# Side-chain swaps at a nanobody interface with a cupredoxin domain

The binder covers a patch of loops on the cupredoxin domain-containing protein from Skermania sp. ID1734. This surface presents aromatic rings, small aliphatic and hydroxyl-bearing side chains, an arginine and exposed backbone. All structures and outcomes here are computed rather than measured, so every effect on binding is a prediction.

Target sequence: MSASHANSGVSAGPEIVISSYTFSQPATVQAGRTLTVVNQDQVAHTVTADSGNAFNVVVGPGQEDTFTAPARPGRYPFHCTYHSRMHGELIVS

Starting nanobody (VHH): QVQLQESGGGLVQPGGSLRLSCAASGTGASLDFAGWYRQAPGKERELVASIDPLGITDYAESVEGRFTISRDNVKNTLYLQMNSLKPEDTAMYYCRDFVTDSWGQGTQVTVSS

A model of the two together, with the target as the first chain:
């Protein structure tokens, strides 16, 4: 039914999980670190910075993709460009 | 390639209604995953409403309860019904097909007394 919920061995990289039109709260990430976006929905979503061109990744249904965290520490709100109510925030240290 | 043509814009008084249409044609035209954007003078283009392949609709907070997105998959046409229009709704409105990342040329909506 559901996938295994094993925590061991998954501390290697930060991720944002998309499920039910909602972003998970990603952990604080070091500047320049690669994040993985895991889209568990059956429609495409994006992780797109609210301002500037800090990041923009399109992730298809059931797919994964990556982007690089901004080089400057700070708070980076983001959204899905297809679903205006989907919001999240990436904290870069 | 997909071509999108918006229509239905115009000049209306505050409180009025308009219905925008976006007709899609060409190879790959479906509007299964599509939306309406708008751009007012001096502002960035913003998503107003969308509808995804599962039929889930989404609306900007500023238009929720007043605007309704719908589509007719037989006619390959996307609609935006706009009720209770306000001067701040004045903008160029664009249709976007998310699958092909195609945009129409836009249709102007002007709401003024």
């Amino acid at each position: 039914m559901s996938a295994s919920h094993a925590n061991s061995g998954v501390s290697a990289g930060p991720e944002i999980v998309i499920s039910s039109y909602t972003f998970s709260q990603p952990a604080t990430v070091q500047a320049g670190r690669t994040l993985t976006v895991v889209n568990q929905d059956q429609v495409a979503h994006t992780v797109t910075a609210d301002s500037g061109n800090a990041f923009n990744v399109v992730v298809g249904p059931g797919q994964e993709d990556t982007f690089t965290a901004p080089a400057r520490p700070g708070r980076y709100p983001f959204h899905c460009t297809y679903h205006s109510r989907m919001h999240g925030e990436l904290i870069v240290s | 390639q997909v071509q999108l043509q918006e229509s239905g814009g115009g000049l209306v008084q505050p409180g009025g209604s308009l219905r925008l249409s976006c007709a899609a044609s060409g190879t790959g035209a479906s509007l299964d995953f599509a939306g309406w954007y708008r751009q007012a003078p001096g502002k960035e283009r913003e998503l107003v409403a969308s509808i995804d392949p599962l039929g889930i609709t989404d609306y900007a907070e500023s238009v929720e309860g007043r605007f309704t997105i719908s589509r007719d998959n037989v006619k390959n046409t996307l609609y935006l019904q706009m009720n209770s229009l306000k001067p701040e709704d004045t903008a160029m409105y664009y249709c976007r097909d998310f699958v092909t990342d195609s945009w129409g040329q836009g249709t102007q909506v002007t709401v003024s007394s």

Numbering is sequential along each chain and follows no antibody scheme. The target patch comprises Y21, V43, A44 and a loop made of T81, Y82, H83, S84 and R85. Each trial makes one swap in the template, meaning the best binder so far.

## CDR2 and CDR3 along the T81–R85 loop

In trial 1, D58N is predicted to be harmful. Binder D58, in CDR2, lies against target H83 and R85 and hydrogen-bonds to the S84 side chain and the backbone of S84 and R85. The asparagine variant cannot be placed reliably on the target. Since the amide is similar in size, the loss suggests a need for the charge or the acceptor oxygens of aspartate.

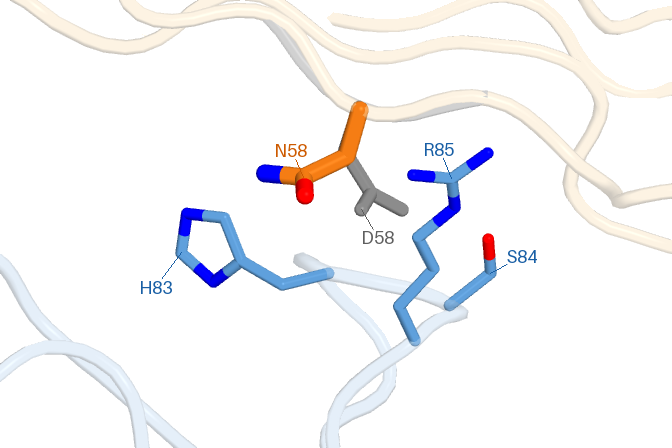
D58N laid onto the template's pose, with the old side chain in gray, the new one in orange and target H83, S84 and R85 in blue. Each close-up shows one of several predicted models, with close polar atoms joined by dashes; some don't hold up in repeat predictions, and the text doesn't count them.

With D58L in trial 2, predicted binding is weaker. Leucine has no side-chain atoms that could replace the hydrogen bonds to target S84 and R85, which may be why no dependable binding mode emerges.

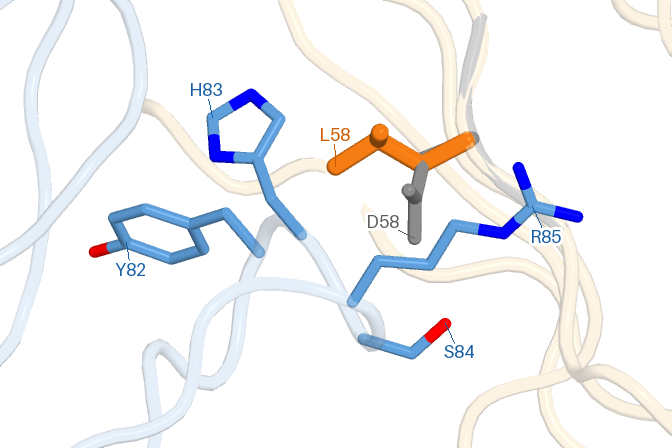
D58L laid onto the template's pose beside target Y82, H83, S84 and R85.

Trial 3, F98I, is computed to be unfavorable. Binder F98, in CDR3, rests against target Y82, whereas the isoleucine variant has an uncertain placement. A branched aliphatic group is probably a poor substitute for a flat ring beside tyrosine.

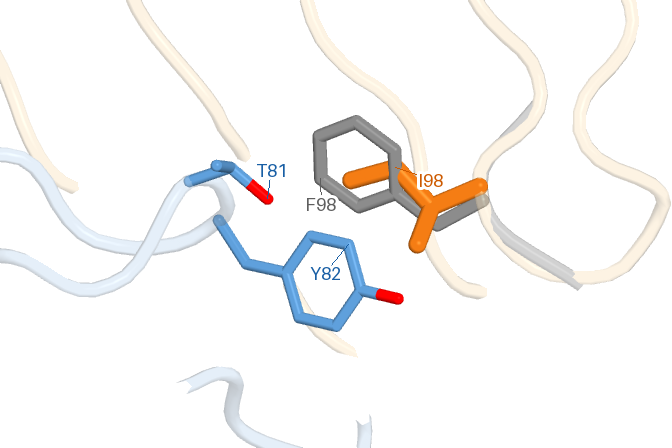
F98I with target T81 and Y82.

For D58E in trial 4, predicted affinity decreases. Glutamate keeps the charge that faces target S84 and R85, yet the modeled complex is unreliable. Charge alone therefore seems insufficient, and the extra methylene may carry the carboxylate past its backbone partners.

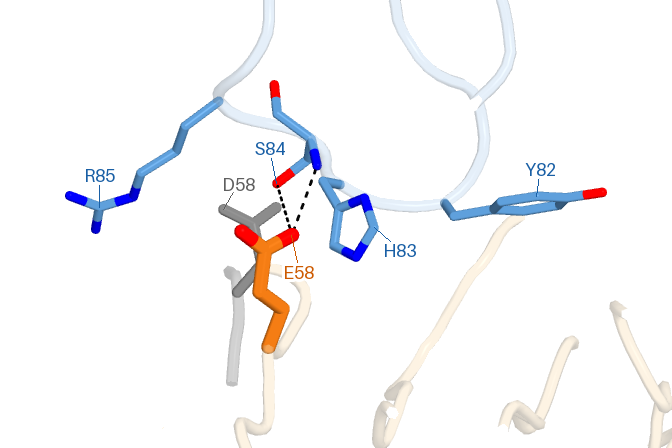
D58E with target Y82, H83, S84 and R85.

## The CDR2 edge near Y21 and V43

In trial 5, P53W is predicted to destabilize the complex. Binder P53 only grazes target V43, and the tryptophan variant has no well-defined position. So marginal a contact explains little, although the indole may be too bulky or the proline may help shape CDR2.

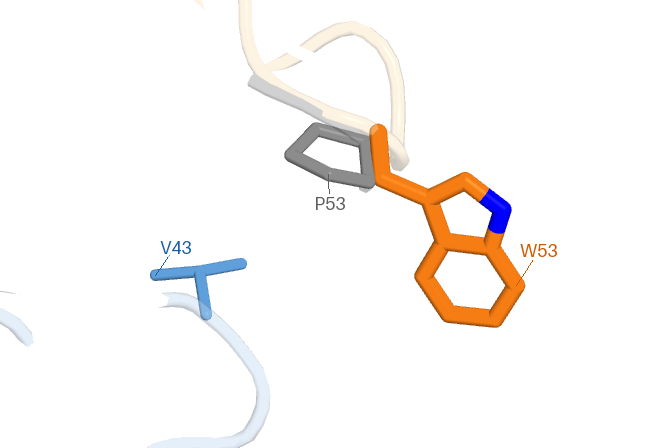
P53W laid onto the template's pose near target V43.

Trial 6, I56V, is predicted to be helpful. Valine is one carbon smaller than isoleucine and keeps this CDR2 position in contact with target Y21. In the binder framework, Y37 loses its hydrogen bond to the target T81 backbone, and L47 loses contact with target H83. These changes do not explain the gain. I56V is carried forward in the template.

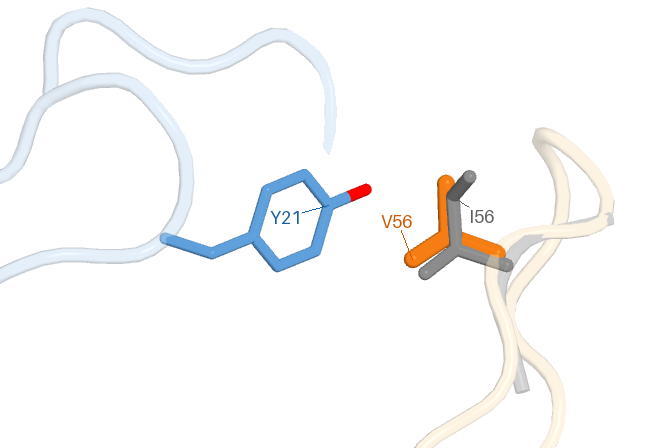
I56V with target Y21.

## The CDRs around Y82 and H83

With F98L in trial 7, predicted binding is much weaker. The contact between binder F98 and target Y82 gives way to an uncertain arrangement. Leucine is hydrophobic, like the isoleucine tried earlier, so the aromatic shape appears to matter beyond hydrophobicity.

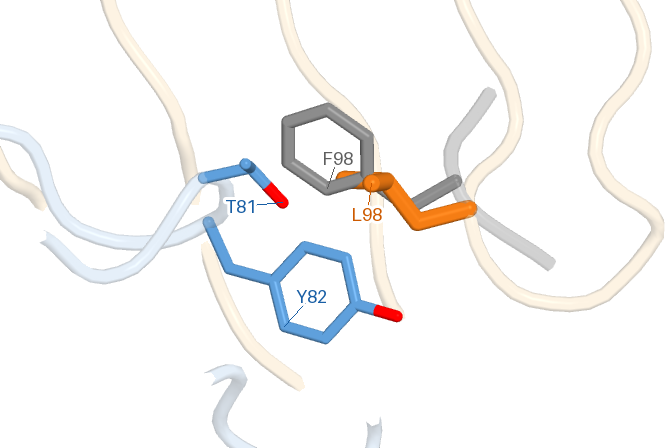
F98L with target T81 and Y82.

Trial 8 applies D58N to the V56 template, where it is computed to be strongly unfavorable. Here binder D58 forms a salt bridge with target R85 in addition to its earlier contacts. A neutral amide cannot supply that ion pair, and the variant again lacks a credible docked position.

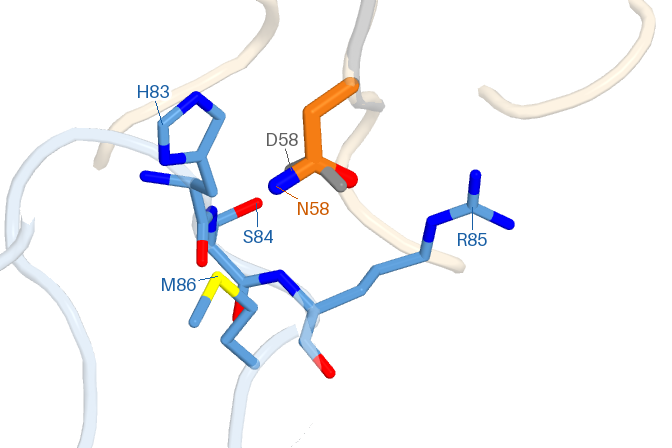
D58N laid onto the template's pose beside target H83, S84, R85 and M86.

For F33V in trial 9, predicted affinity decreases sharply. Binder F33, in CDR1, sits against the rings of target Y82 and H83. Valine is probably too short to span them, although the variant's model is too uncertain to show its contacts.

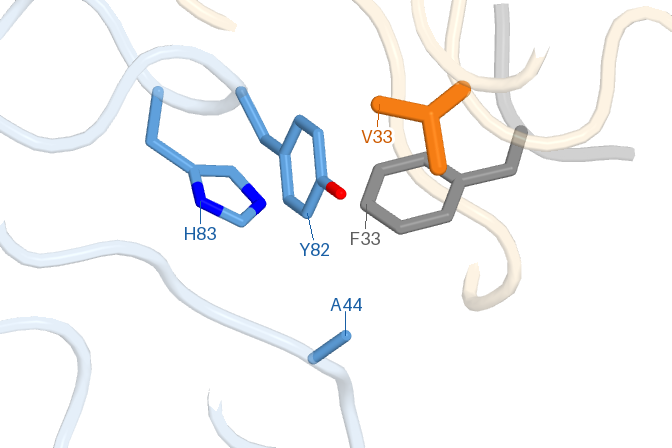
F33V with target A44, Y82 and H83.

## The surface between Y21, V43 and H83

In trial 10, D52Y is predicted to be very harmful. Binder D52, in CDR2, hydrogen-bonds to target Y21 and H83 while touching Y21 and V43. With tyrosine, no trustworthy complex is obtained. A bulky neutral ring plausibly fits poorly where a carboxylate links polar groups on separate target loops.

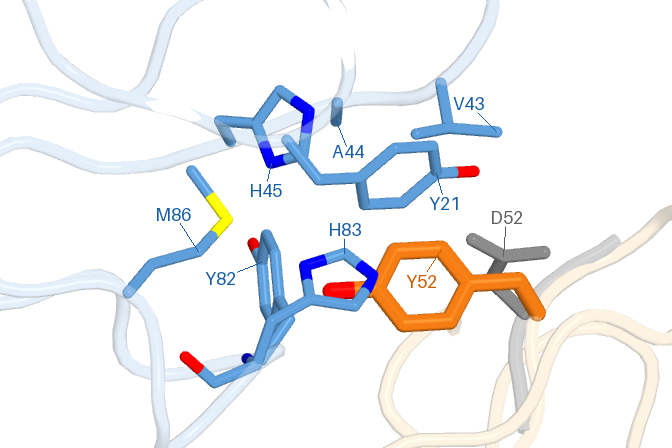
D52Y laid onto the template's pose among target residues including Y21, V43, Y82 and H83.

In trial 11, D52E is predicted to stabilize the complex greatly. Glutamate keeps the hydrogen bonds to target Y21 and H83 and the packing with Y21 and V43. Its longer reach may let the carboxylate meet the same partners with better geometry.

The surrounding contacts also shift. Binder F33 trades target H83 for V43, binder Y37 regains its bond to the T81 backbone, and binder L47 touches H83 again. Binder L54 and V56 lose contact with target V43 and Y21, respectively. The contribution of each shift cannot be separated. D52E joins I56V in the template.

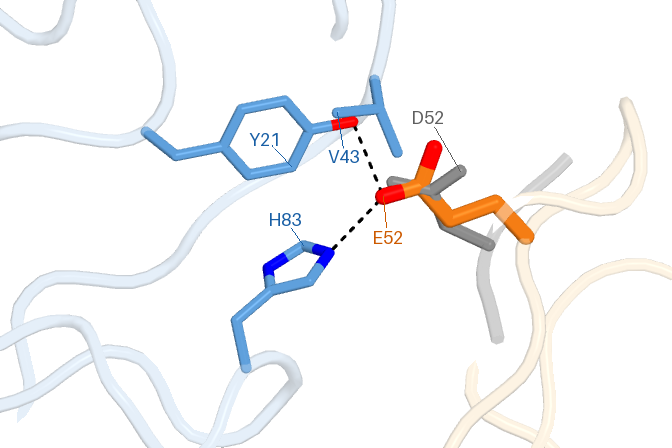
D52E with target Y21, V43 and H83.

Trial 12, F33P, is computed to be highly unfavorable. Binder F33 now lies against target V43 and Y82, and the proline variant cannot be positioned with confidence. Proline removes the aromatic surface and restricts the backbone, and either effect could contribute.

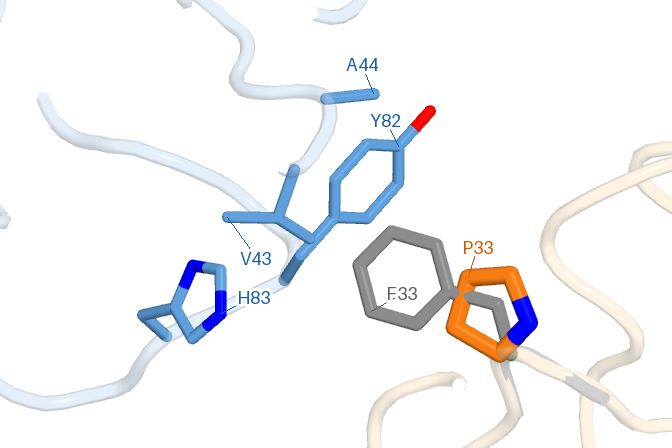
F33P laid onto the template's pose beside target V43, A44, Y82 and H83.

With F33L in trial 13, predicted binding is far weaker. Leucine comes closer to phenylalanine in size, but yields no reliable replacement for the contacts with target V43 and Y82. Taken together, valine, proline and leucine suggest that this site needs a broad, flat side chain.

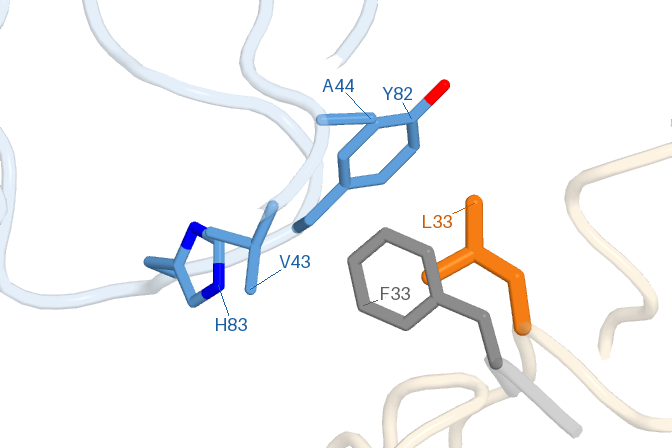
F33L with target V43, A44, Y82 and H83.

## Backbone and side-chain contacts from Y82 to R85

For Y59I in trial 14, predicted affinity increases. Binder Y59, in CDR2, uses its backbone to hydrogen-bond to target S84 and R85, and I59 retains only the bond to R85. The contacts do not account for the improvement, though isoleucine's preference for extended backbone may play a part. The template becomes D52E/I56V/Y59I.

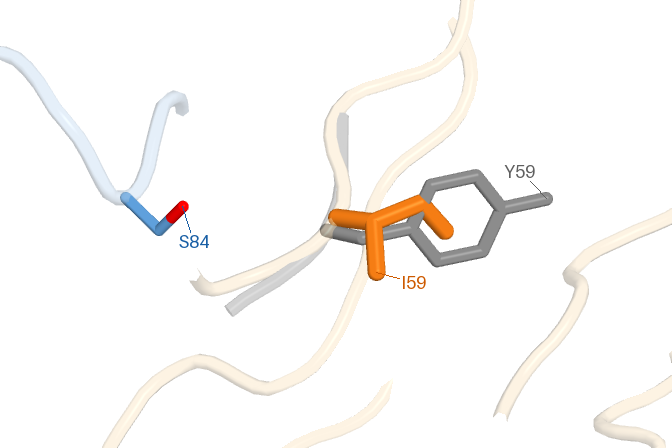
Y59I with target S84.

Trial 15, S50A, is predicted to be very harmful. Binder S50, in CDR2, hydrogen-bonds to the backbone of target Y82, whereas alanine makes only glancing contact with that residue. The backbone of binder A60 also loses a hydrogen bond to target S84. Because the swap removes only the hydroxyl, that group appears important for holding the loop against the binder.

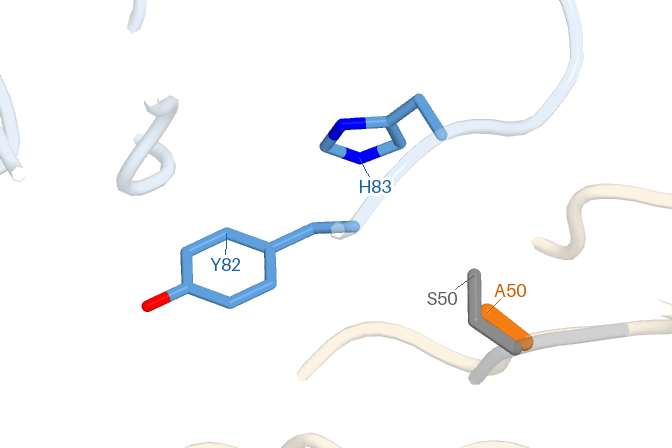
S50A with target Y82 and H83.

In trial 16, S50L is predicted to destabilize the complex severely. Leucine cannot reproduce the serine's bond to the target Y82 backbone, and the binding mode becomes uncertain. Added hydrophobic bulk seems not to compensate for the hydroxyl and may crowd the loop.

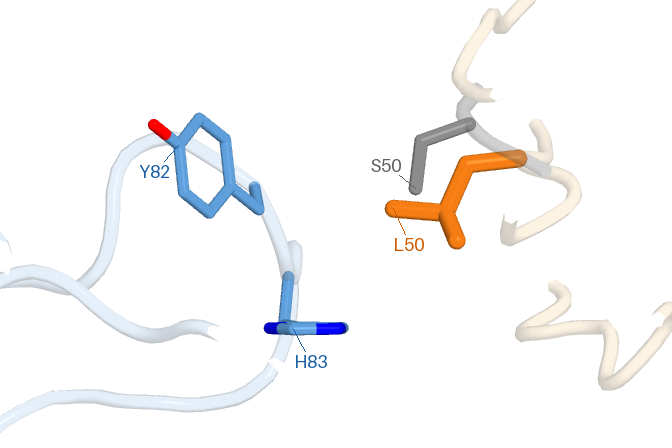
S50L with target Y82 and H83.

Trial 17 makes D58N in the current template, and predicted affinity decreases steeply. Binder D58 now touches target H83 and S84 and hydrogen-bonds to the backbone and side chain of S84, while the asparagine variant again has no settled placement. This template lacks the salt bridge from D58 to target R85, so the preference for aspartate probably reflects its charged hydrogen bonds more than that ion pair.

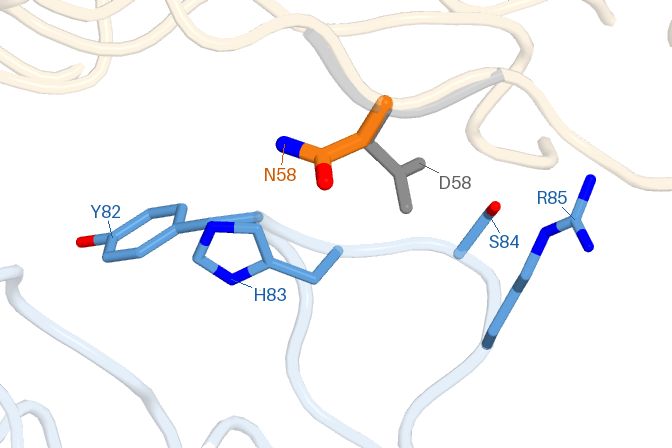
D58N laid onto the template's pose beside target Y82, H83, S84 and R85.

Trial 18, F98E, is computed to be strongly unfavorable. The ring that meets target Y82 is replaced by a flexible acid, and the variant cannot be docked convincingly. A carboxylate offers no aromatic face and is likely costly to shield from water here.

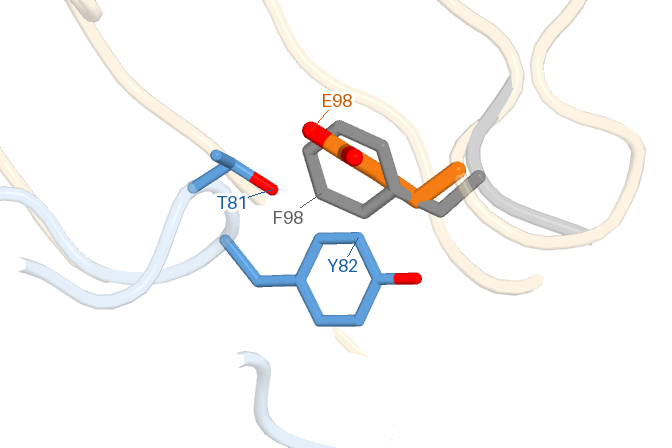
F98E laid onto the template's pose beside target T81 and Y82.

## The whole interface

The best design overall is D52E/I56V/Y59I. Its predicted binding is much stronger than that of the starting nanobody, and its interface is modeled with confidence.

Final sequence: QVQLQESGGGLVQPGGSLRLSCAASGTGASLDFAGWYRQAPGKERELVASIEPLGVTDIAESVEGRFTISRDNVKNTLYLQMNSLKPEDTAMYYCRDFVTDSWGQGTQVTVSS

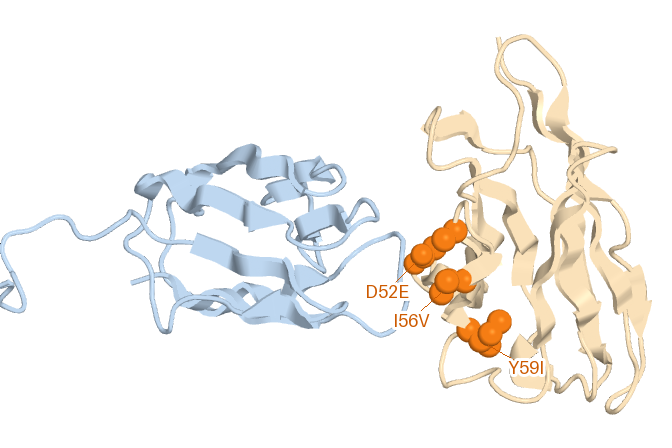
The final complex, with the target in pale blue, the binder in pale orange and the side chains changed by D52E/I56V/Y59I as orange spheres.

The predictions favor a binder that holds the target's T81–R85 loop with closely fitted polar groups and flanks target Y82 with aromatic rings. On the binder, this means serine at 50 for the Y82 backbone, aspartate at 58 for S84, and phenylalanine at both 33 and 98. The preferred length of an acid depends on its site: glutamate is favored at 52, where it links target Y21 and H83, but disfavored at 58. Valine at 56 and isoleucine at 59 are also preferred, for reasons the contacts leave open.

Other binder residues support the modeled interface but are untested by swaps. Y37 and R96 hydrogen-bond to target T81, L47 lies against target Y82, H83 and S84, the A60 backbone bonds to target S84, and E64 pairs with target R85. The predictions argue against removing the rings at binder positions 33 and 98, losing the hydroxyl at 50, neutralizing or lengthening the acid at 58, and placing a bulky aromatic side chain at 52 or 53.